The target is a bacterial alpha-ribazole phosphatase, an enzyme of vitamin B12 biosynthesis. Its binding site combines a patch of aromatic side chains with polar and charged residues on the surrounding loops and helices.

Target sequence: MKMTLVRHTSVDVPKGVCYGQSDVGLRATFAEEAERVRENLKGRKFDAVYTSPLSRCVKLASFCGYEDAVRDKRLMEMNFGEWEMQRWDEIKDPRLNEWFEDWFHVQATGGESSEQQQQRLQEFLNDIKASGKENVLLFTHGGIMIHALLLSGAATLDNVFSQQPDYAGILQIEL

The starting design is a three-helix minibinder of 63 residues: SEKEKLTARFPRLLKRLYRQVRENPTEDSDRIMSTLKVILHLMMTGEFDDAEELARYLEDNYV

In silico complex, binder last:
């Protein structure tokens, strides 16, 4: 199965502010970034197209001509729960220190862990594989791309952050 | 690459400064810890230029 994953365009969130599943806005460069994605996808054929339901992904999918992309919540960014929309340096939750030492396993308060995000991606992939689809397009987030790299074996926990595509970047993976 | 260099060195920077803050607290300890958390978040979101800038700041001033 081939997957083409597209990261949404640049977000309009102040530096040092936590976000994840909060439905944040996009920078004014959206059209410029989205056009590069559309050009990169031009001429490619897909058996199915999916998107995170968060507006930053839906908007990019629509711009690229995939208004009918299937929305799937398992493609959403990590849920940081109560930490979202706070400055990292202003969060007083003691669990934040535990998270900093083990971000993969420690669950954000009222949210999820990175491991839980990986699990919901795996469940999505199992369903796509069972459907017999062989070439899929996903409009999603950096966190999901990290897990796609880990599950495919293309990256490890030691190097995966350096392998994540930039905003409006495209990742191709075979599973 | 610059992303790979930062990814390799950040764990060492983190361990060094985390130990320093726990063993020899200073008036800068809270700022150091908060900055390390911001660097991790910036790396997780792919903002490597900003992460590098903050990592260099910590190295130049506290390492």
């Amino acid at each position: 199965m081939k997957m083409t994953l597209v990261r949404h365009t640049s977000v309009d969130v102040p530096k040092g502010v936590c976000y994840g599943q909060s439905d944040v806005g996009l920078r004014a460069t959206f059209a410029e970034e989205a056009e590069r994605v559309r050009e990169n996808l031009k001429g490619r054929k897909f058996d199915a197209v999916y998107t995170s339901p968060l507006s930053r992904c839906v908007k990019l999918a629509s711009f690229c001509g995939y208004e009918d992309a299937v929305r799937d919540k398992r493609l959403m960014e990590m849920n940081f729960g109560e930490w979202e929309m706070q400055r990292w340096d202003e969060i007083k939750d003691p669990r934040l220190n535990e998270w900093f030492e083990d971000w993969f396993h420690v669950q954000a308060t009222g949210g999820e862990s990175s491991e839980q995000q990986q699990q919901r991606l795996q469940e999505f992939l199992n369903d796509i594989k069972a459907s017999g689809k062989e070439n899929v397009l996903l409009f999603t987030h950096g966190g999901i791309m990290i897990h796609a790299l880990l599950l495919s074996g293309a990256a490890t926990l030691d190097n995966v952050f350096s392998q994540q595509p930039d905003y409006a970047g495209i990742l191709q993976i075979e599973l | 690459s610059e992303k790979e260099k930062l990814t390799a060195r950040f764990p060492r920077l983190l361990k060094r400064l985390y130990r320093q803050v726990r063993e020899n607290p200073t008036e800068d300890s809270d700022r150091i810890m908060s900055t390390l958390k911001v660097i991790l978040h910036l790396m997780m979101t792919g903002e490597f230029d900003d992460a590098e800038e903050l990592a260099r700041y910590l190295e130049d001033n506290y390492v």

Binder helix 2 lies against target W88, W99, F100, W103 and F161. Helix 1 reaches target F100, E101, N159, S162 and D166, while helix 3 touches target K15, F161 and S162. However plausible they seem, all the structures and binding effects here are computed predictions, not measurements. Each candidate is built from, and compared with, the best design so far, called the working design.

The first candidate, H41W/M43F, is predicted to bind far less tightly than the start. On helix 2, H41 hydrogen-bonds to and rests against target W88, and M43 touches target F161. Both replacements are bulkier and may crowd the interface, but the variant cannot be placed reliably on the target, and neither mutation can be singled out.

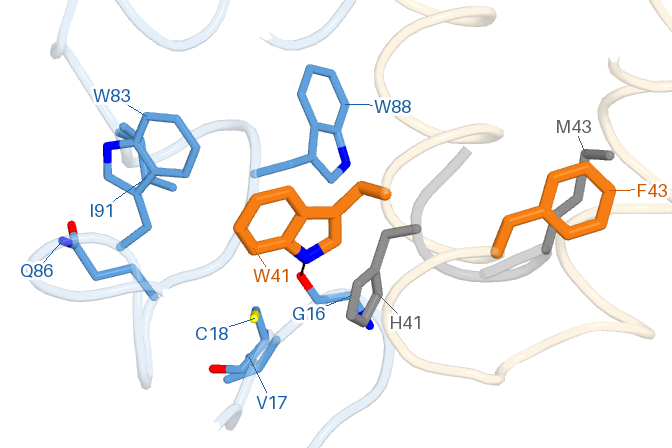
H41W/M43F, with old side chains in gray, new ones in orange and target residues, including C18, W83 and W88, in blue. In every panel, a dashed line is a polar contact in that particular model; the description keeps to bonds found in a majority of the models.

E47F/F48I is expected to leave the binder much less able to bind. E47, in the loop after helix 2, hydrogen-bonds to target Y167, and F48, on helix 3, lies against target F161 and S162. No dependable structure emerges, though losing a hydrogen-bond acceptor at one position or an aromatic ring at the next could matter.

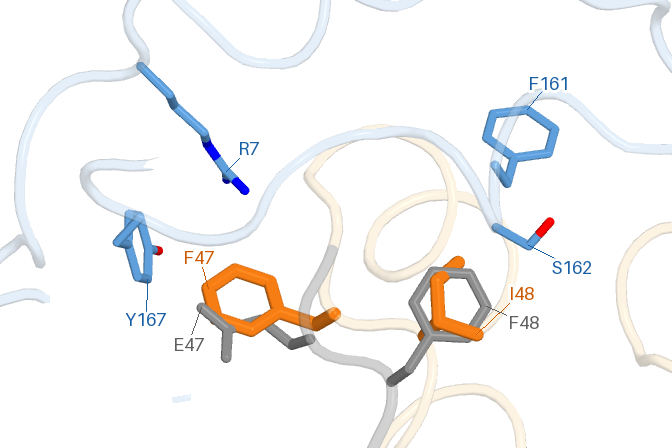
E47F/F48I beside target R7, F161, S162 and Y167.

With L14V/M44S, predicted engagement with the target fades sharply. L14 on helix 1 touches target F100. M44 on helix 2 sits against target W99 and F161, and its backbone hydrogen-bonds to target Q164. Both mutations remove nonpolar surface, but their separate effects are unknown and the new contacts are uncertain.

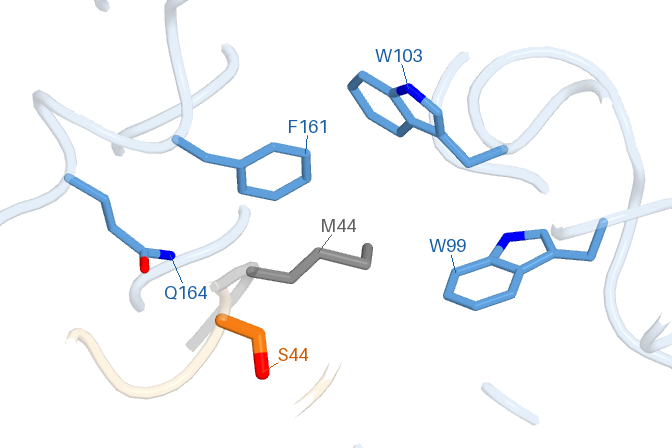
M44S among target W99, W103, F161 and Q164.

For L14Y, computed affinity goes down. The leucine beside target F100 becomes a larger, stiffer ring with a hydroxyl. There may be too little room for it, although the lack of a trustworthy bound structure leaves that unconfirmed.

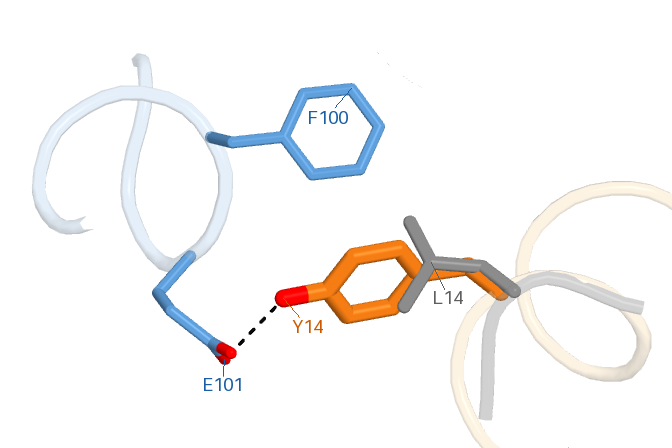
L14Y next to target F100 and E101.

The K3T/G46Q variant is predicted to bind far more weakly than the working design. K3 on helix 1 touches target S162 and forms a salt bridge with target D166, which uncharged threonine cannot do. Loop residue G46 only grazes target R7, Q164 and D166. Lost charge pairing or added bulk in the loop could be responsible, but no clear binding arrangement is found.

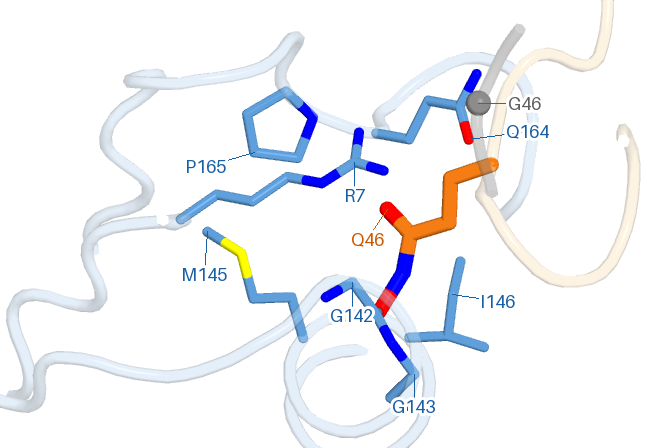
G46Q near target R7, G142, G143, Q164 and P165.

G46N alone is also expected to leave the binder less able to bind. The asparagine touches target Q164 and D166, and hydrogen-bonds to D166 and to the target backbone at Q164 and P165. Elsewhere, binder V38 gains contact with target D89, while binder L40 loses target W103. Added hydrogen bonds need not help: glycine may allow a loop shape that seats helix 2 better.

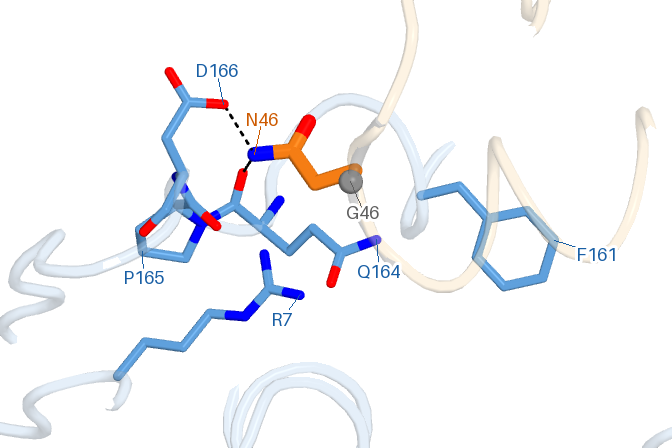
G46N with target R7, Q164, P165 and D166.

The M44E variant's modelled engagement falls steeply. Methionine offers a flexible, nonpolar chain to target W99 and F161, whereas glutamate would bring a charge among those rings. Stripping water from a carboxylate is costly, which is a reasonable explanation, though there is no reliable structure to check it against.

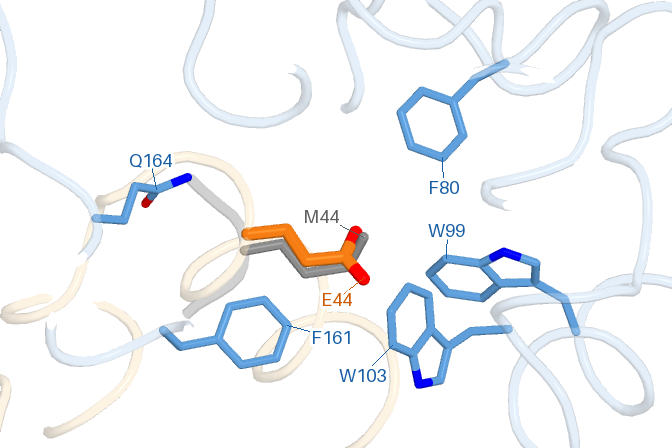
M44E amid target F80, W99, W103 and F161.

For K37Y, computed affinity goes up by a wide margin. The lysine on helix 2 lies along target L96 and F100 and hydrogen-bonds to target N97. Tyrosine keeps these partners and adds target W88 and W99, so its ring probably fills the aromatic patch better while still offering a polar tip. Binder H41 gains contacts with target C18 and the Y19 backbone, although binder L40 and M44 lose target F161. K37Y is carried forward, replacing the start as the working design.

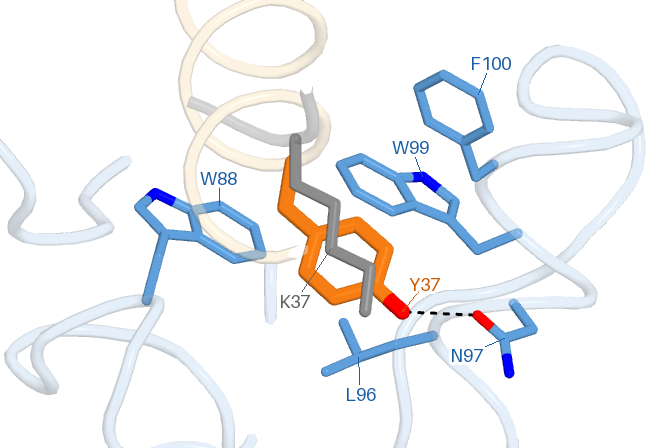
K37Y among target W88, L96, N97, W99 and F100.

The T7E variant is predicted to bind less tightly than this new working design. T7 on helix 1 only brushes target F161 and S162. Glutamate reaches target N159 and F161, and hydrogen-bonds to S162 and the target backbone from V160 to S162. However, binder Y37 loses target W88 and W99, suggesting that the local gain comes at the expense of aromatic packing.

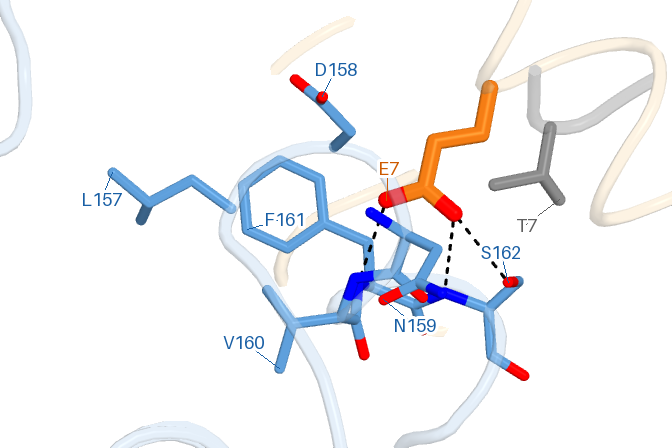
T7E alongside target residues L157 to S162.

V38E/T45I, both on helix 2, is expected to leave the binder better able to bind. E38 keeps valine's contact with target W88 and adds a hydrogen bond to the target backbone at G16. I45 retains threonine's backbone hydrogen bond to target R7 and its contacts with target E77 and F80, and its larger nonpolar chain also reaches target Y19. Nearby, binder E47 trades target Y167 for a salt bridge with target R7. Either mutation may supply the benefit, and both join the working design.

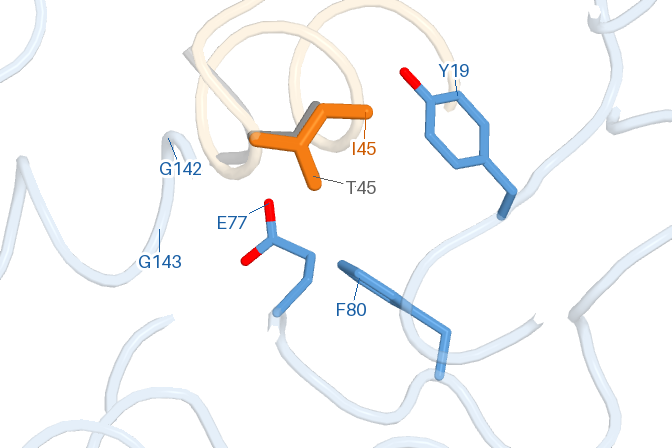
T45I beside target Y19, E77 and F80.

With Y18R/H41Y, predicted engagement remains steady. On helix 1, R18 replaces tyrosine's hydrogen bond to target E101 with a salt bridge. Y41, like histidine, touches target C18, F80 and W88 and hydrogen-bonds to the target backbone at Y19. The new residues seem to do much the same jobs as the old, and the working design is unchanged.

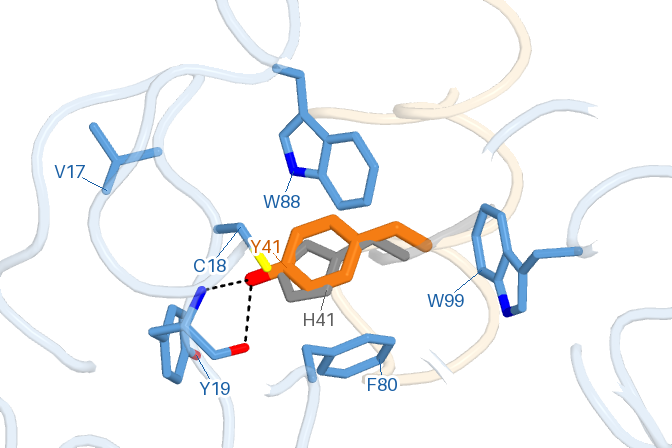
H41Y among target C18, Y19, F80 and W88.

For Y18R alone, computed affinity is flat. Arginine again pairs with target E101, this time giving up tyrosine's contact with target F100. A charged partner for that glutamate appears to be worth about as much as a hydrogen-bonding ring, so Y18 stays.

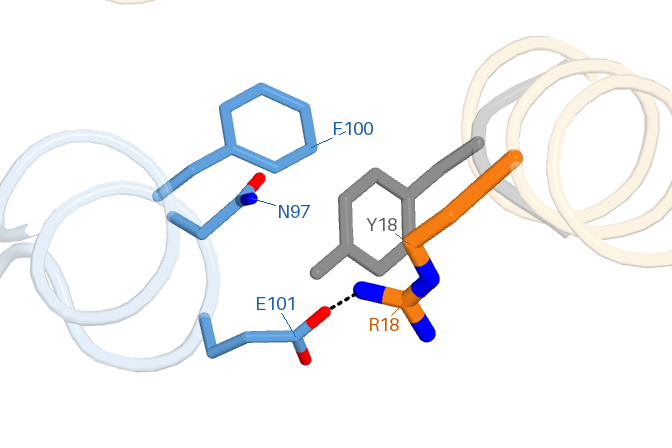
Y18R near target N97, F100 and E101.

T7E, tried now with E38 and I45 present, is predicted to bind about as tightly as the working design. Threonine already rests on target F161 and S162. Glutamate adds target D158 and N159 and forms the same hydrogen bonds as before, without net benefit, perhaps because they merely replace bonds to water. It is not kept, but it shows that a mutation's effect can depend on its background.

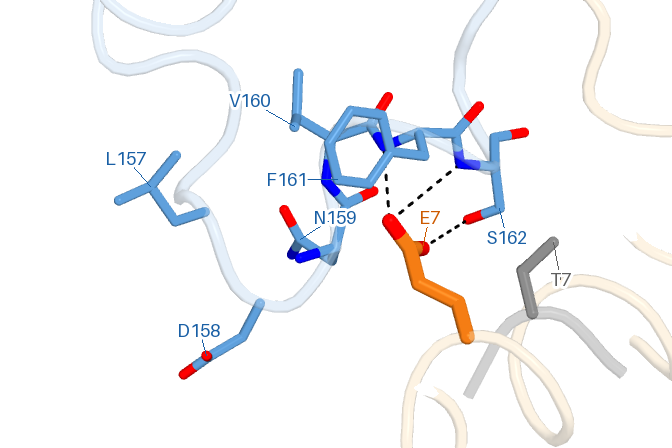
T7E with target D158, N159, V160, F161 and S162.

N24R is expected to leave the binder just as able to bind. This position lies in the loop between helices 1 and 2, where neither asparagine nor arginine makes lasting contact with the target. The added charge apparently finds no partner, and N24 remains.

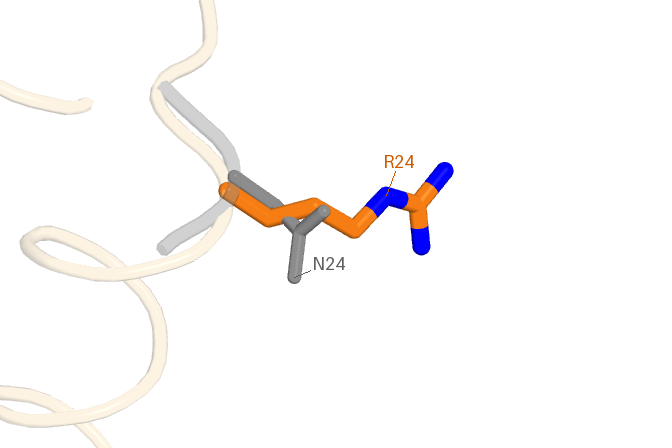
N24R, with no target residue close enough to be drawn.

The K3Y/E4I variant's modelled engagement holds level. In the working design, K3 touches and hydrogen-bonds to target Q164, while E4 has no stable partner. Neither replacement stays in contact with the target, suggesting that this end of helix 1 contributes little here. Neither is adopted.

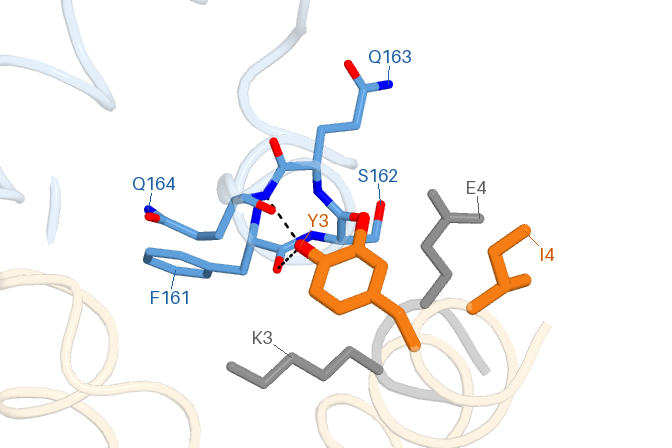
K3Y/E4I near target F161, S162, Q163 and Q164.

For L14A, computed affinity goes up. Alanine still touches target F100, as leucine did. Binder K3 regains target S162 and its salt bridge to target D166, while binder Y18 loses contact with target F100. The small side chain may let helix 1 settle more comfortably, which fits the loss with tyrosine; valine appeared only alongside M44S, so its own effect is unknown. L14A enters the working design.

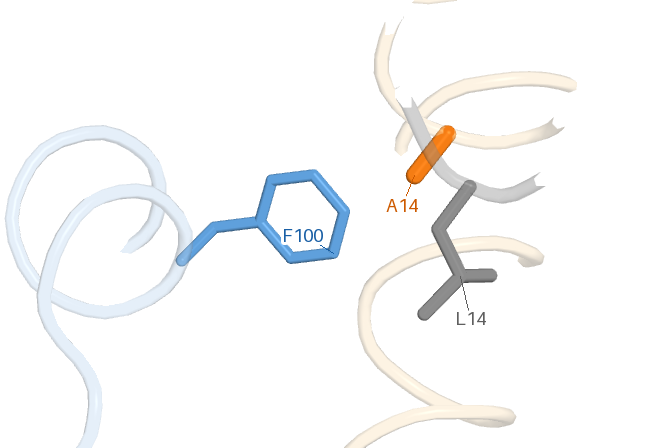
L14A beside target F100.

The K3R/E38V variant is predicted to bind less tightly. Arginine reproduces lysine's contacts with target S162, Q164 and D166. Valine touches target G16 and W88 but cannot make glutamate's hydrogen bond to the G16 backbone, and binder L40 loses target F161. This points toward position 38, although the paired change does not prove it.

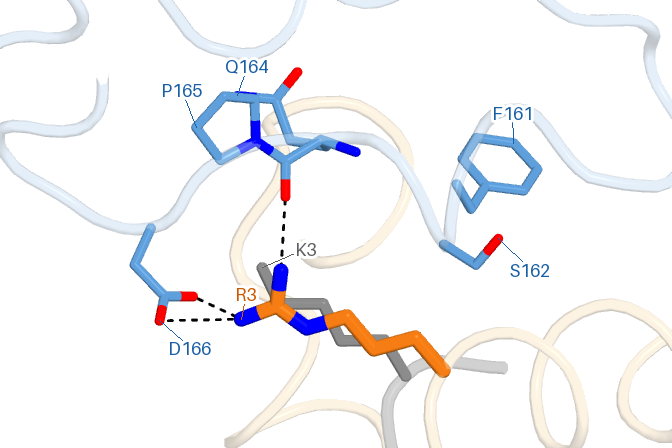
K3R with target S162, Q164 and D166.

L36F/E38V is expected to leave the binder far less able to bind. On helix 2, F36 touches target F100 as leucine did, while V38 again lacks the hydrogen bond to target G16 and binder L40 again loses target F161. The steeper drop hints that phenylalanine is too bulky at position 36, but the contacts do not explain its size.

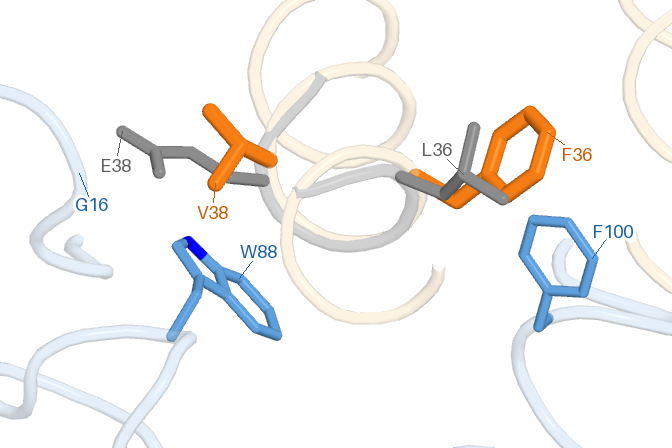
L36F/E38V beside target G16, W88 and F100.

With Y18R/M44S, predicted engagement remains about the same. R18 forms its salt bridge with target E101, touches target F100 and hydrogen-bonds to target N97. M44 lies against target M78, F80, W99, W103 and F161, of which serine keeps only F161. The contacts do not explain why so much packing can be spared, especially given the large loss with L14V/M44S in the starting design. The pair is not carried forward.

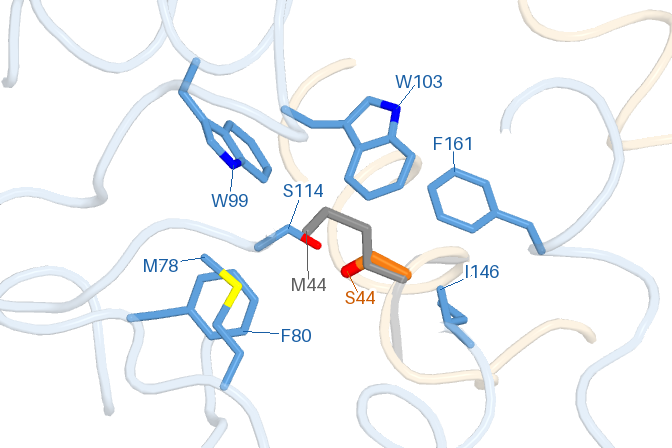
M44S among target M78, F80, W99, W103 and F161.

The best design overall carries L14A/K37Y/V38E/T45I. Its interface is modelled with confidence, and it is predicted to bind far better than the start.

Final sequence: SEKEKLTARFPRLAKRLYRQVRENPTEDSDRIMSTLYEILHLMMIGEFDDAEELARYLEDNYV

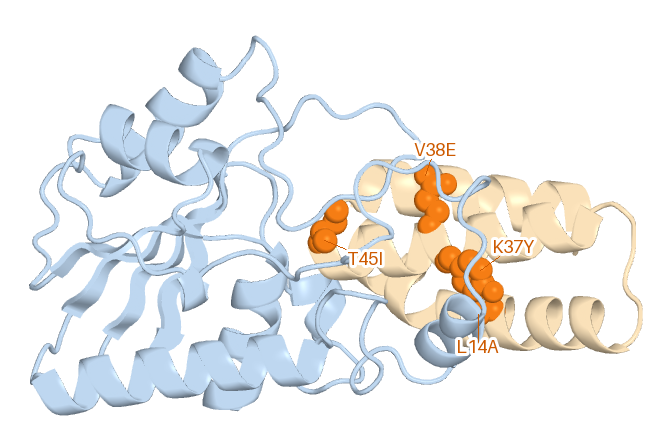
The whole final complex, with the target in pale blue, the binder in pale orange and the side chains of L14A/K37Y/V38E/T45I as orange spheres.

The predictions favor a binder whose helix 2 covers the target's aromatic patch. The clearest preference is tyrosine at binder position 37, with its ring against target W88, L96 and F100 and a hydrogen bond to target N97. Binder L36, L40, M43 and M44 supply the surrounding nonpolar surface. Position 41 suits a ring that can hydrogen-bond, either histidine or, in the pairing tried, tyrosine. Glutamate at 38, reaching the target backbone at G16, and isoleucine at 45, against target Y19 and F80, are favored together.

Around that core, the predictions favor a small alanine at binder position 14, glycine at 46, and either tyrosine or arginine at 18 to partner target E101. They disfavor tyrosine at 14, asparagine at 46 and a negative charge at 44, although serine at 44 is tolerated in one setting. Paired mutations also warn against larger rings at 36, 41 and 43, and against replacing E47 and F48 together. Extra hydrogen bonds at the rim bring no predicted benefit when packing against the target's aromatic residues is lost along the way.